# A nanobody interface on the RovC-like DNA-binding domain

Target sequence: MKYTDVEPGPQDEVPWSERLTAYDKEHFKTYLRFLDASAADASSEEMAQVILGIDPAEEPVRARKAARSHLDRANWMMMTGYSRK

Starting nanobody sequence: QVQLQESGGGLVQPGGSLRLSCAASGFTFSSSDIYWVRQAPEKGLEWVSTIIPDGDTTYYKDSVKGRFTVSRDNAKNTLYLQMNSLKPEDAAQYYCAKFEYTKDRDTGSRTVKRYRGQGTQVTVSS

Predicted starting complex, target first:
């Protein structure tokens, strides 16, 4: 059997709500990776490839949109003070 | 030094409109996400809207969608919130806000600093 469970994979467009979502809870570590990478001046393409596994050479629009969506949500969580426990 | 100054608040009737402004200095405005937040008496801060640096991507609290429009003028270092069809529940002190996120490479400690101005009051009276 494969090593990884089948779980809701990262989505290109993060579910958006003014409240914490199930996706947020399941992907909080992903958001931290986006924040860390952005603070280190990584590009959207780099973040999409390294964090989400989207090849920016093959899917450049998808890579940029997915990275932006996740980073926007991560920034919102930091602004509002939400954190995963 | 980060400075944010809100203006444009006032008293309006229900259904009225106001345009808030936020003058920014002490940081690179054109590369920053900026937020509108609000606080009614004896309530916590409530997120209202986000605009990211490209100016095209905006996010809104559900109850203000279609009524409020956030925008930015990077040449003037100014953020705007156009508020239409105002309701009594929109009455609050409104702030523009930004944050800084850092991670210490050695310790892994993460720090978030939040900045806002003194705010501008929006009052909606029937």
């Amino acid at each position: 059997m494969k090593y990884t469970d089948v779980e809701p994979g990262p989505q290109d467009e993060v579910p958006w709500s003014e409240r914490l979502t199930a996706y947020d809870k399941e992907h909080f570590k992903t958001y931290l990776r986006f924040l860390d990478a952005s603070a280190a001046d990584a590009s959207s393409e780099e973040m999409a490839q390294v964090i989400l596994g989207i090849d920016p050479a093959e899917e450049p629009v998808r890579a940029r949109k997915a990275a932006r969506s996740h980073l926007d949500r991560a920034n919102w969580m930091m602004m509002t003070g939400y954190s995963r426990k | 030094q980060v400075q944010l100054q809100e203006s444009g608040g006032g008293l309006v009737q229900p259904g009225g409109s106001l345009r808030l402004s936020c003058a920014a200095s002490g940081f690179t405005f054109s590369s920053s996400d900026i937020y509108w937040v609000r606080q009614a008496p004896e309530k916590g801060l409530e997120w209202v809207s986000t605009i990211i640096p490209d100016g095209d991507t905006t996010y809104y609290k559900d109850s203000v969608k279609g009524r409020f429009t956030v925008s930015r003028d990077n040449a003037k270092n100014t953020l705007y919130l156009q508020m239409n069809s105002l309701k009594p529940e929109d009455a609050a002190q409104y702030y523009c806000a930004k944050f800084e996120y850092t991670k210490d490479r050695d310790t892994g400690s993460r720090t978030v600093k939040r900045y806002r101005g003194q705010g501008t009051q929006v009052t909606v009276s029937s």

The target was a *Mesorhizobium* protein containing a T6SS transcription factor RovC-like DNA-binding domain, and the sequence shown may represent only one domain. The binder was a 126-residue nanobody, numbered here sequentially rather than by an antibody scheme. All structures and binding outcomes were predicted by computation, and none was measured.

The site was largely helical. Target L32, L35, A39, W76, M78 and M79 supplied nonpolar surface, interspersed with the polar D36, D72, N75 and T80, while loops contributed W16, E18 and R84.

In the starting model, the binder's framework residue W47 lay against target W16, E18, W76 and T80, and binder K61 and D62 engaged target E18. CDR1 faced target D72, N75 and M79, and CDR2 met target W16, R68 and D72. CDR3 extended from the two target methionines to the helix bearing D36. Each trial was made from, and compared with, the best design so far, termed the reference.

## CDR1 and CDR2 beside target D72 and N75

Trial 1 combined D33L, T57R and V112Y, and predicted affinity fell sharply. Binder D33 had hydrogen-bonded to target N75, although it sat near the like charge of target D72. Binder T57 had only grazed the target, and V112 had rested on target M78. Leucine would remove both the repulsion and the hydrogen bond, but the variant could not be placed reliably, so the cause remained open.

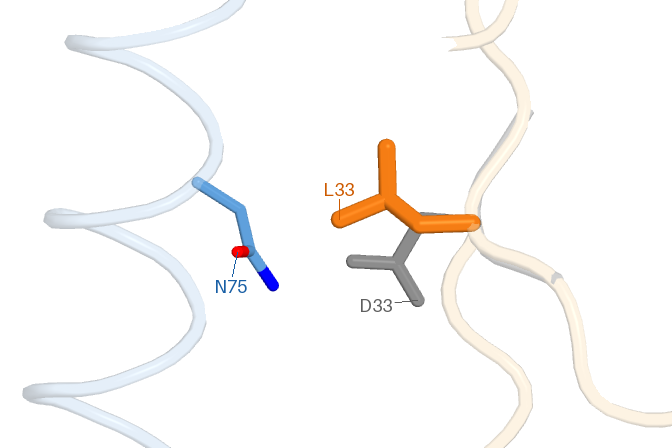
D33L beside target N75, overlaid on the reference pose, with the old side chain gray, the new one orange and the target blue. Each close-up shows one of several predicted models, with close polar atoms joined by dashes; the text counts only contacts that most of the models share.

In trial 2, D33F with D54E was predicted to be deleterious. Phenylalanine could not retain the hydrogen bond to target N75, and the longer glutamate may have disturbed the salt bridge between binder D54 and target R68. No dependable pose was available to test either explanation.

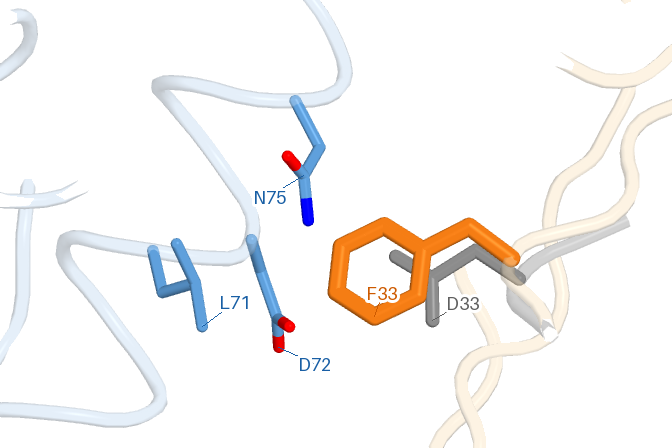
D33F overlaid on the reference pose, with target L71, D72 and N75.

Trial 3 introduced D33Y and F99I, and predicted affinity rose. Binder Y33 lay against target D72 and N75 and hydrogen-bonded to target R68 and D72. Tyrosine plausibly suited this spot because it replaced a repelled carboxylate with a neutral ring and a hydroxyl able to donate to the target's acid. In CDR3, I99 kept the phenylalanine's contacts with target M78 and M79 but not with N75. The two contributions could not be separated, and both mutations entered the reference.

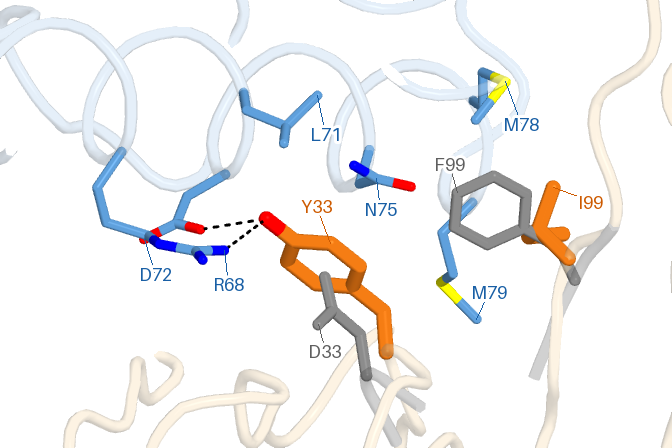
D33Y and F99I with target R68, D72, N75, M78 and M79.

For I52V, Y59F and Y101I in trial 4, the predicted effect was strongly negative. Binder I52 had touched target D72, Y59 had hydrogen-bonded to that same acid, and Y101 had bonded to target D36 while covering target L35, A39 and M78. The variant's placement was uncertain, but removing two hydroxyl partners of target aspartates, along with some nonpolar bulk, was a likely cost.

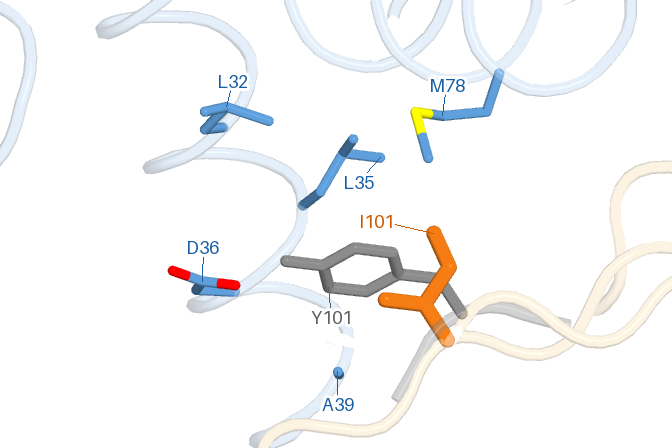
Y101I with target L32, L35, D36, A39 and M78.

Trial 5 paired Y33L with D54S, and predicted affinity was much lower. Leucine could not reproduce the hydrogen bonds from binder Y33 to target R68 and D72, nor could serine form a salt bridge with R68. With no trustworthy model of the complex, this trial alone could not say which loss mattered.

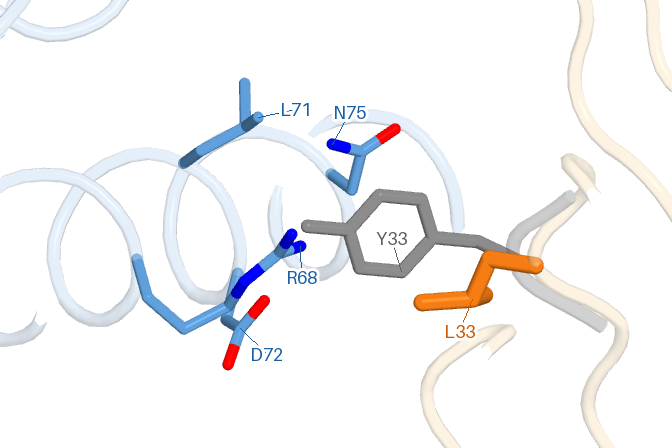
Y33L overlaid on the reference pose, with target R68, L71, D72 and N75.

## Binder tyrosines along the target helices

With Y35K and Y101L in trial 6, predicted affinity fell steeply. In the reference, binder Y35 had hydrogen-bonded to the backbone of target N75 and lain against target M79, so lysine probably brought a charge onto nonpolar surface. Leucine at binder position 101 remained hydrophobic but offered no hydrogen bond to target D36. The variant had no well-defined binding mode.

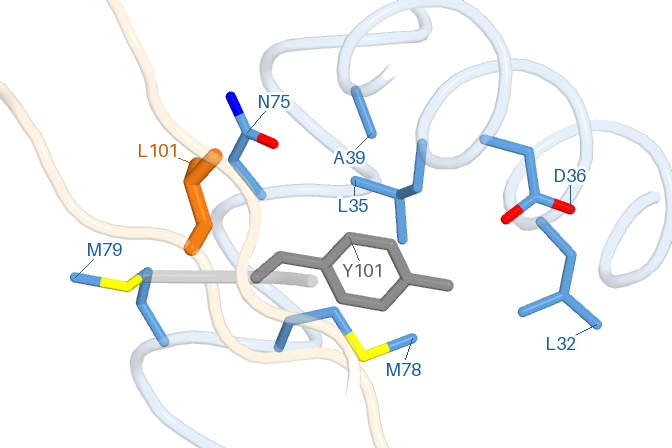
Y101L with target L35, D36, A39, M78 and neighbouring residues.

The mutations of trial 7, D54R and Y101D, were predicted to be strongly deleterious. Although the resulting geometry was unresolved, each stood to replace an attraction with a repulsion. Binder R54 would face target R68, and binder D101 would approach target D36 without a ring to cover the adjoining hydrophobic patch.

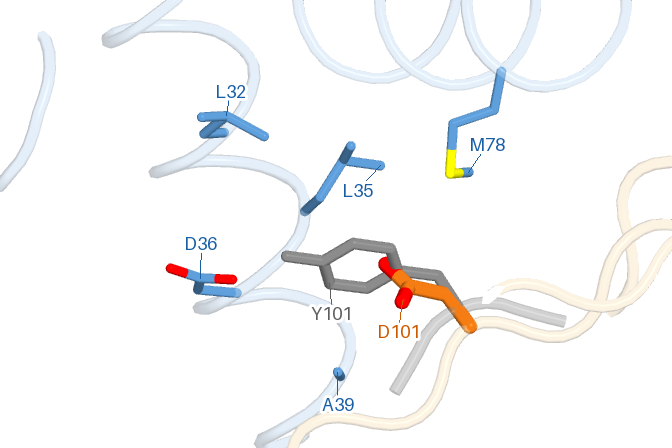
Y101D overlaid on the reference pose, with target L35, D36, A39 and M78.

Trial 8 made the mutations Y33F, Y35K and Y59L, and predicted affinity was far lower. Binder Y33 and Y59 had both hydrogen-bonded to target D72, and Y35 to the backbone of target N75. All three hydroxyls were removed, as was the ring that had met target W16. No reliable pose emerged, and the loss could not be assigned to any one tyrosine.

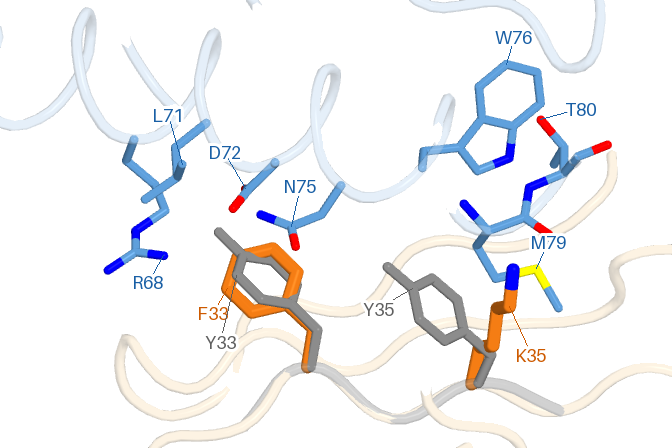
Y33F and Y35K overlaid on the reference pose, with target R68, D72, N75, W76 and M79.

## Around target M78 and M79

Trial 9 combined D54S, I99S and V112H, and predicted affinity was higher. Binder V112 had only brushed target M78 in the reference, whereas H112 lay against it and hydrogen-bonded to its backbone. The smaller S99 kept contact with M78 but not M79, which was now met by binder A97 and R114. Binder S54 made no persistent contact, and Y33 lost its bond to target R68.

All three mutations were carried forward. The new contacts at the methionines may have outweighed the losses, and the bonds to target R68 appeared dispensable. This made Y33L the likelier source of the loss in trial 5.

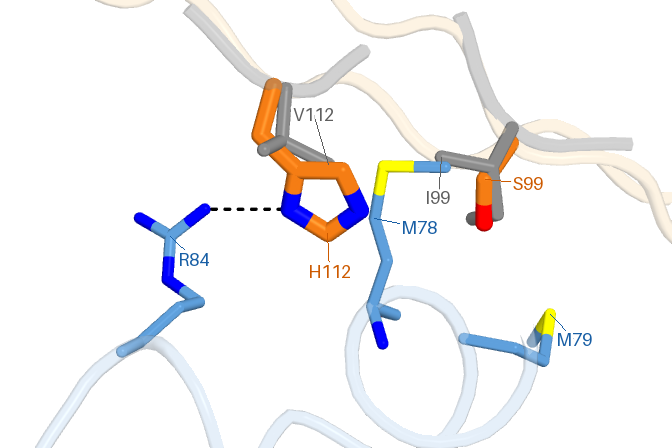
I99S and V112H with target M78, M79 and R84.

In trial 10, H112Y and R114E had a large negative predicted effect. Binder H112 and R114 had each hydrogen-bonded to the backbone of target M78. Tyrosine may have been too long to reproduce the histidine's geometry, and glutamate could not replace arginine as a donor. Removing the like-charge pairing with target R84 evidently did not compensate, although the complex was too uncertain to inspect.

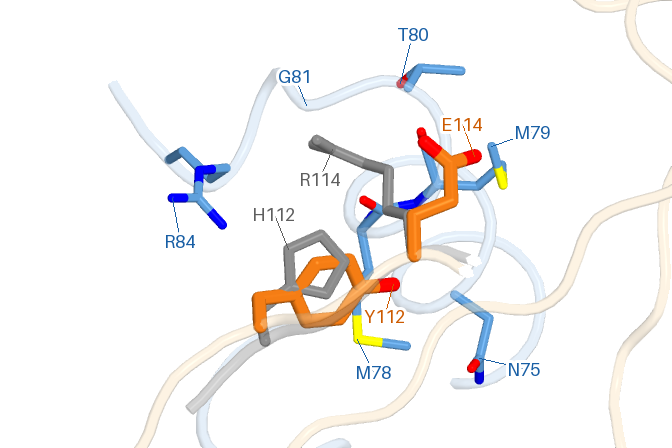
H112Y and R114E overlaid on the reference pose, with target M78, M79, G81 and R84.

Trial 11, comprising I52T and S99E, was predicted to be neutral. Binder position 52 stayed at the margin of the interface. E99 reached both target methionines, presumably through its methylene groups, and binder W47 gained contact with target M79. In exchange, binder A97 and R114 left M79, and R114 lost its backbone bond to M78. Gains and losses seemed to cancel, and the reference was retained.

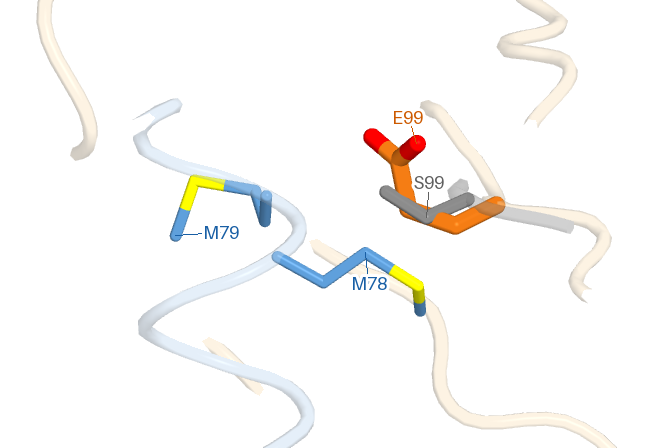
S99E with target M78 and M79.

Trial 12 restored two starting residues through S54D and S99F, and predicted affinity fell markedly. Both had made contacts in the starting model, with target R68 and the methionines respectively, yet this variant could not be positioned with confidence. Phenylalanine may have been crowded now that binder H112 also lay on target M78, but the contacts did not establish this.

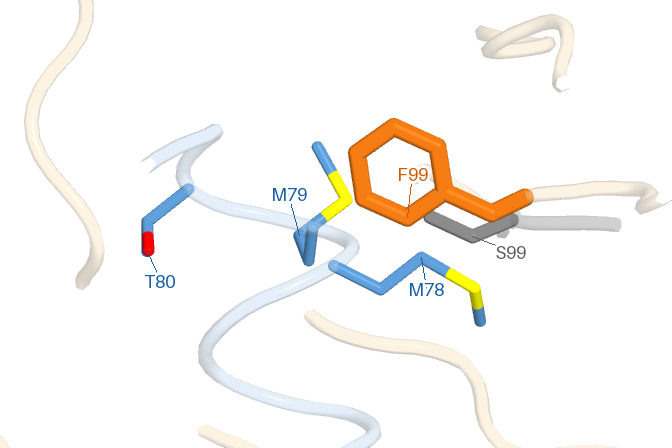
S99F overlaid on the reference pose, with target M78, M79 and T80.

After Y59E and R114W in trial 13, predicted affinity was much lower. Glutamate would put a negative charge where binder Y59 had bonded to target D72, and would give up the ring against target W16. Tryptophan would replace a flexible donor to the target M78 backbone with a rigid, bulky group. In the absence of a credible pose, either remained a possible cause.

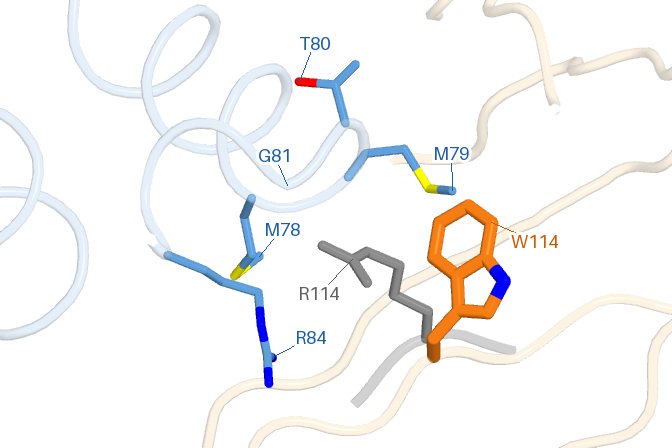
R114W overlaid on the reference pose, with target M78, M79, G81 and R84.

Y33V, A97T and S99Y, tested in trial 14, were predicted to be highly deleterious. Valine could not maintain the hydrogen bond from binder Y33 to target D72. The other mutations enlarged small side chains that had touched target M79 and M78. The binding mode was unresolved, but as in trial 12, an aromatic residue at position 99 accompanied a large loss.

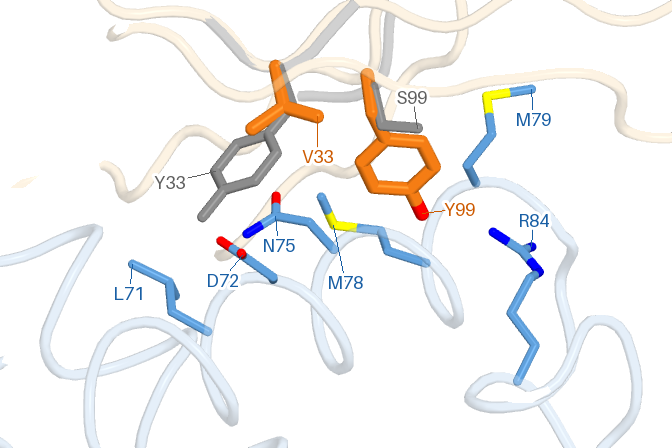
Y33V and S99Y overlaid on the reference pose, with target D72, N75, M78 and M79.

Trial 15 introduced Y35R, T50P and T57L, and the predicted effect was strongly negative. Binder T50 and T57 had made only glancing contacts, whereas Y35 had engaged target N75 and M79. Arginine, like lysine earlier, may have been ill suited to the methionine surface, and proline could have distorted the strand leading into CDR2. The model was too uncertain to distinguish these possibilities.

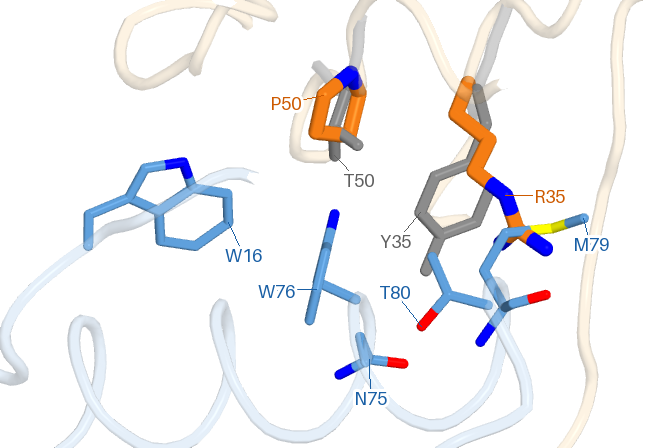
Y35R and T50P overlaid on the reference pose, with target W16, N75, W76 and M79.

Trial 16 introduced I34M and S99I, and the predicted effect was positive. Binder I99 again spanned target M78 and M79, and framework residue V37 gained contact with M79 as binder R114 lost it. A branched aliphatic side chain is a plausible match for two flexible, nonpolar methionines. Binder position 34 made no lasting target contact before or after, so any contribution from it was probably indirect. Both mutations joined the reference.

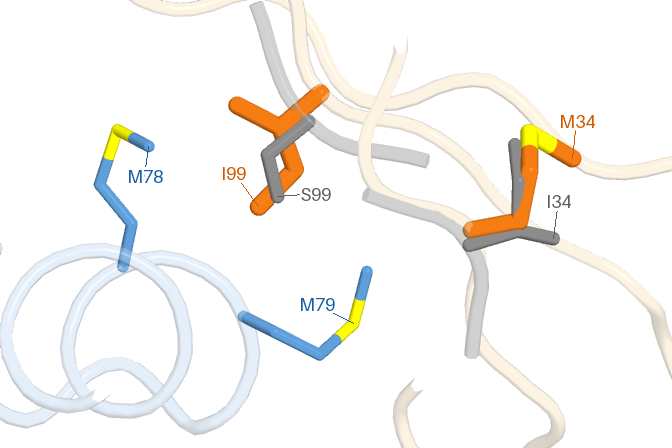
S99I and I34M with target M78 and M79.

## The CDR3 arginines and position 33

With Y33L and R114K in trial 17, predicted affinity fell sharply. Binder L33 still touched target N75 but no longer engaged D72. K114 only skimmed the target methionines and lacked the arginine's bond to the M78 backbone. The nanobody also shifted, and its V37 lost contact with target M79. Keeping hydrophobicity at one position and charge at the other was apparently insufficient without the hydrogen bonds.

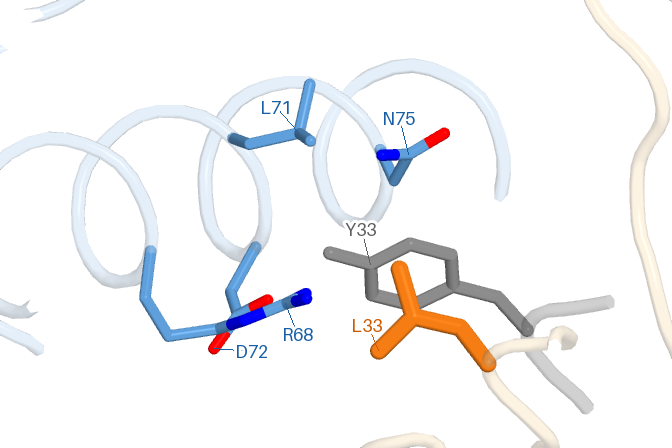
Y33L with target R68, L71, D72 and N75.

Trial 18 combined T102S, R110P and R114E, and predicted affinity was far lower. Binder R110 had lain against target L32 and formed a salt bridge with target D36, an interaction unavailable to proline. Glutamate at 114 again removed a donor to the target M78 backbone. Binder T102 had made no regular contact, and the variant gave no reliable pose.

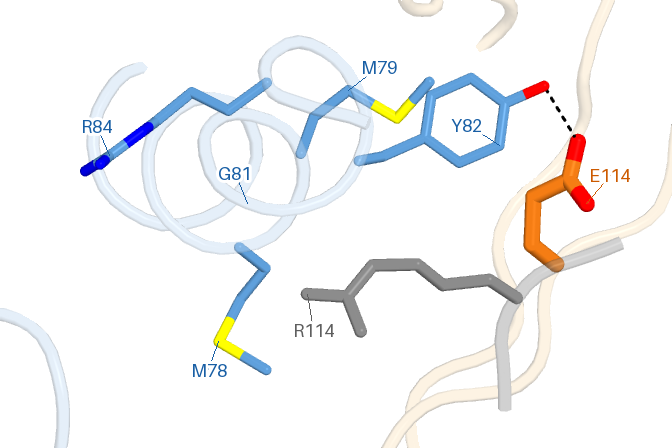
R114E with target M78, M79, G81, Y82 and R84.

In trial 19, R110P and R114E alone were predicted to be deleterious. Binder P110 lost the contacts with target L32 and D36, and E114 scarcely reached target M79. Additional packing of binder Y101 against D36 did not make up the difference. The loss was smaller than in trial 18, suggesting that T102S was harmful in that background, perhaps through the conformation of CDR3, since target contacts did not explain it.

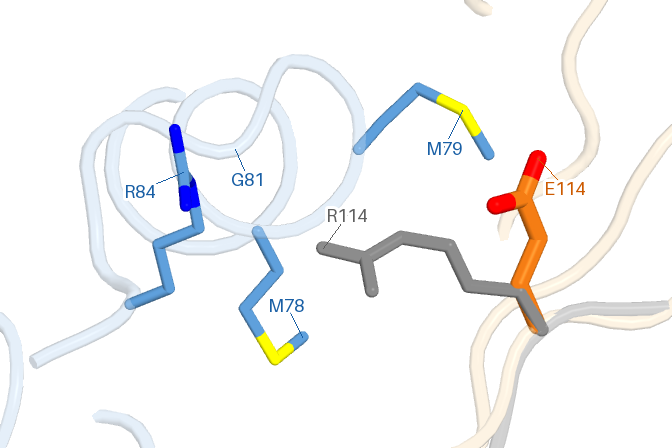
R114E with target M78, M79, G81 and R84.

## The interface as a whole

The best design came from trial 16 and differed from the start by D33Y, I34M, D54S, F99I and V112H. Its predicted affinity was far higher than that of the starting nanobody, and its interface was modelled with moderate confidence.

Final nanobody sequence: QVQLQESGGGLVQPGGSLRLSCAASGFTFSSSYMYWVRQAPEKGLEWVSTIIPSGDTTYYKDSVKGRFTVSRDNAKNTLYLQMNSLKPEDAAQYYCAKIEYTKDRDTGSRTHKRYRGQGTQVTVSS

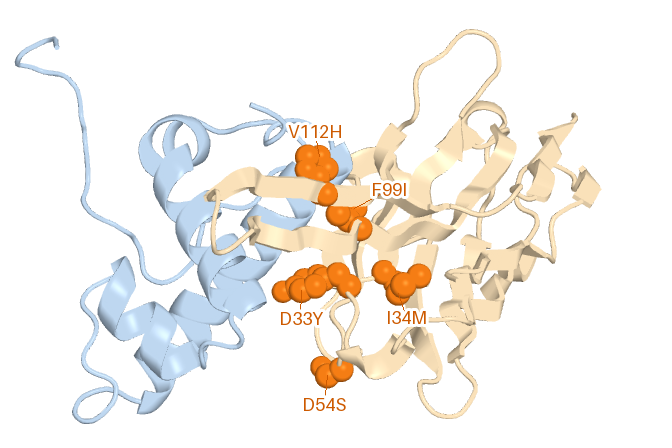
The final complex, with the target pale blue, the binder pale orange and the side chains that differ from the start as orange spheres.

The predictions favored tyrosines at binder positions 33, 35, 59 and 101, each combining packing with a hydrogen bond. Y33 and Y59 served target D72, Y35 the backbone of target N75, and Y101 target D36, which also formed salt bridges with binder K103 and R110. In the framework, W47 covered target W16 and W76, while K61 and the D62 backbone held target E18, although these three positions were never varied.

At target M78 and M79, the favored arrangement was nonpolar packing from binder I99 and V37, with R114 bonding to the M78 backbone. Position 99 also accommodated serine and glutamate. H112 and S54 arrived together in an improved variant, but neither was among the final model's main contacts, and a salt bridge to target R68 was not required.

The predictions disfavored variants that removed the tyrosine hydroxyls, set acidic residues beside target D36 or D72, placed a positive charge at binder position 35, or replaced binder R110 or R114. The same held for tyrosine at 112, and for an aromatic residue at 99 once H112 was present. Because mutations were made in groups, these preferences rest mostly on recurring patterns rather than on isolated effects.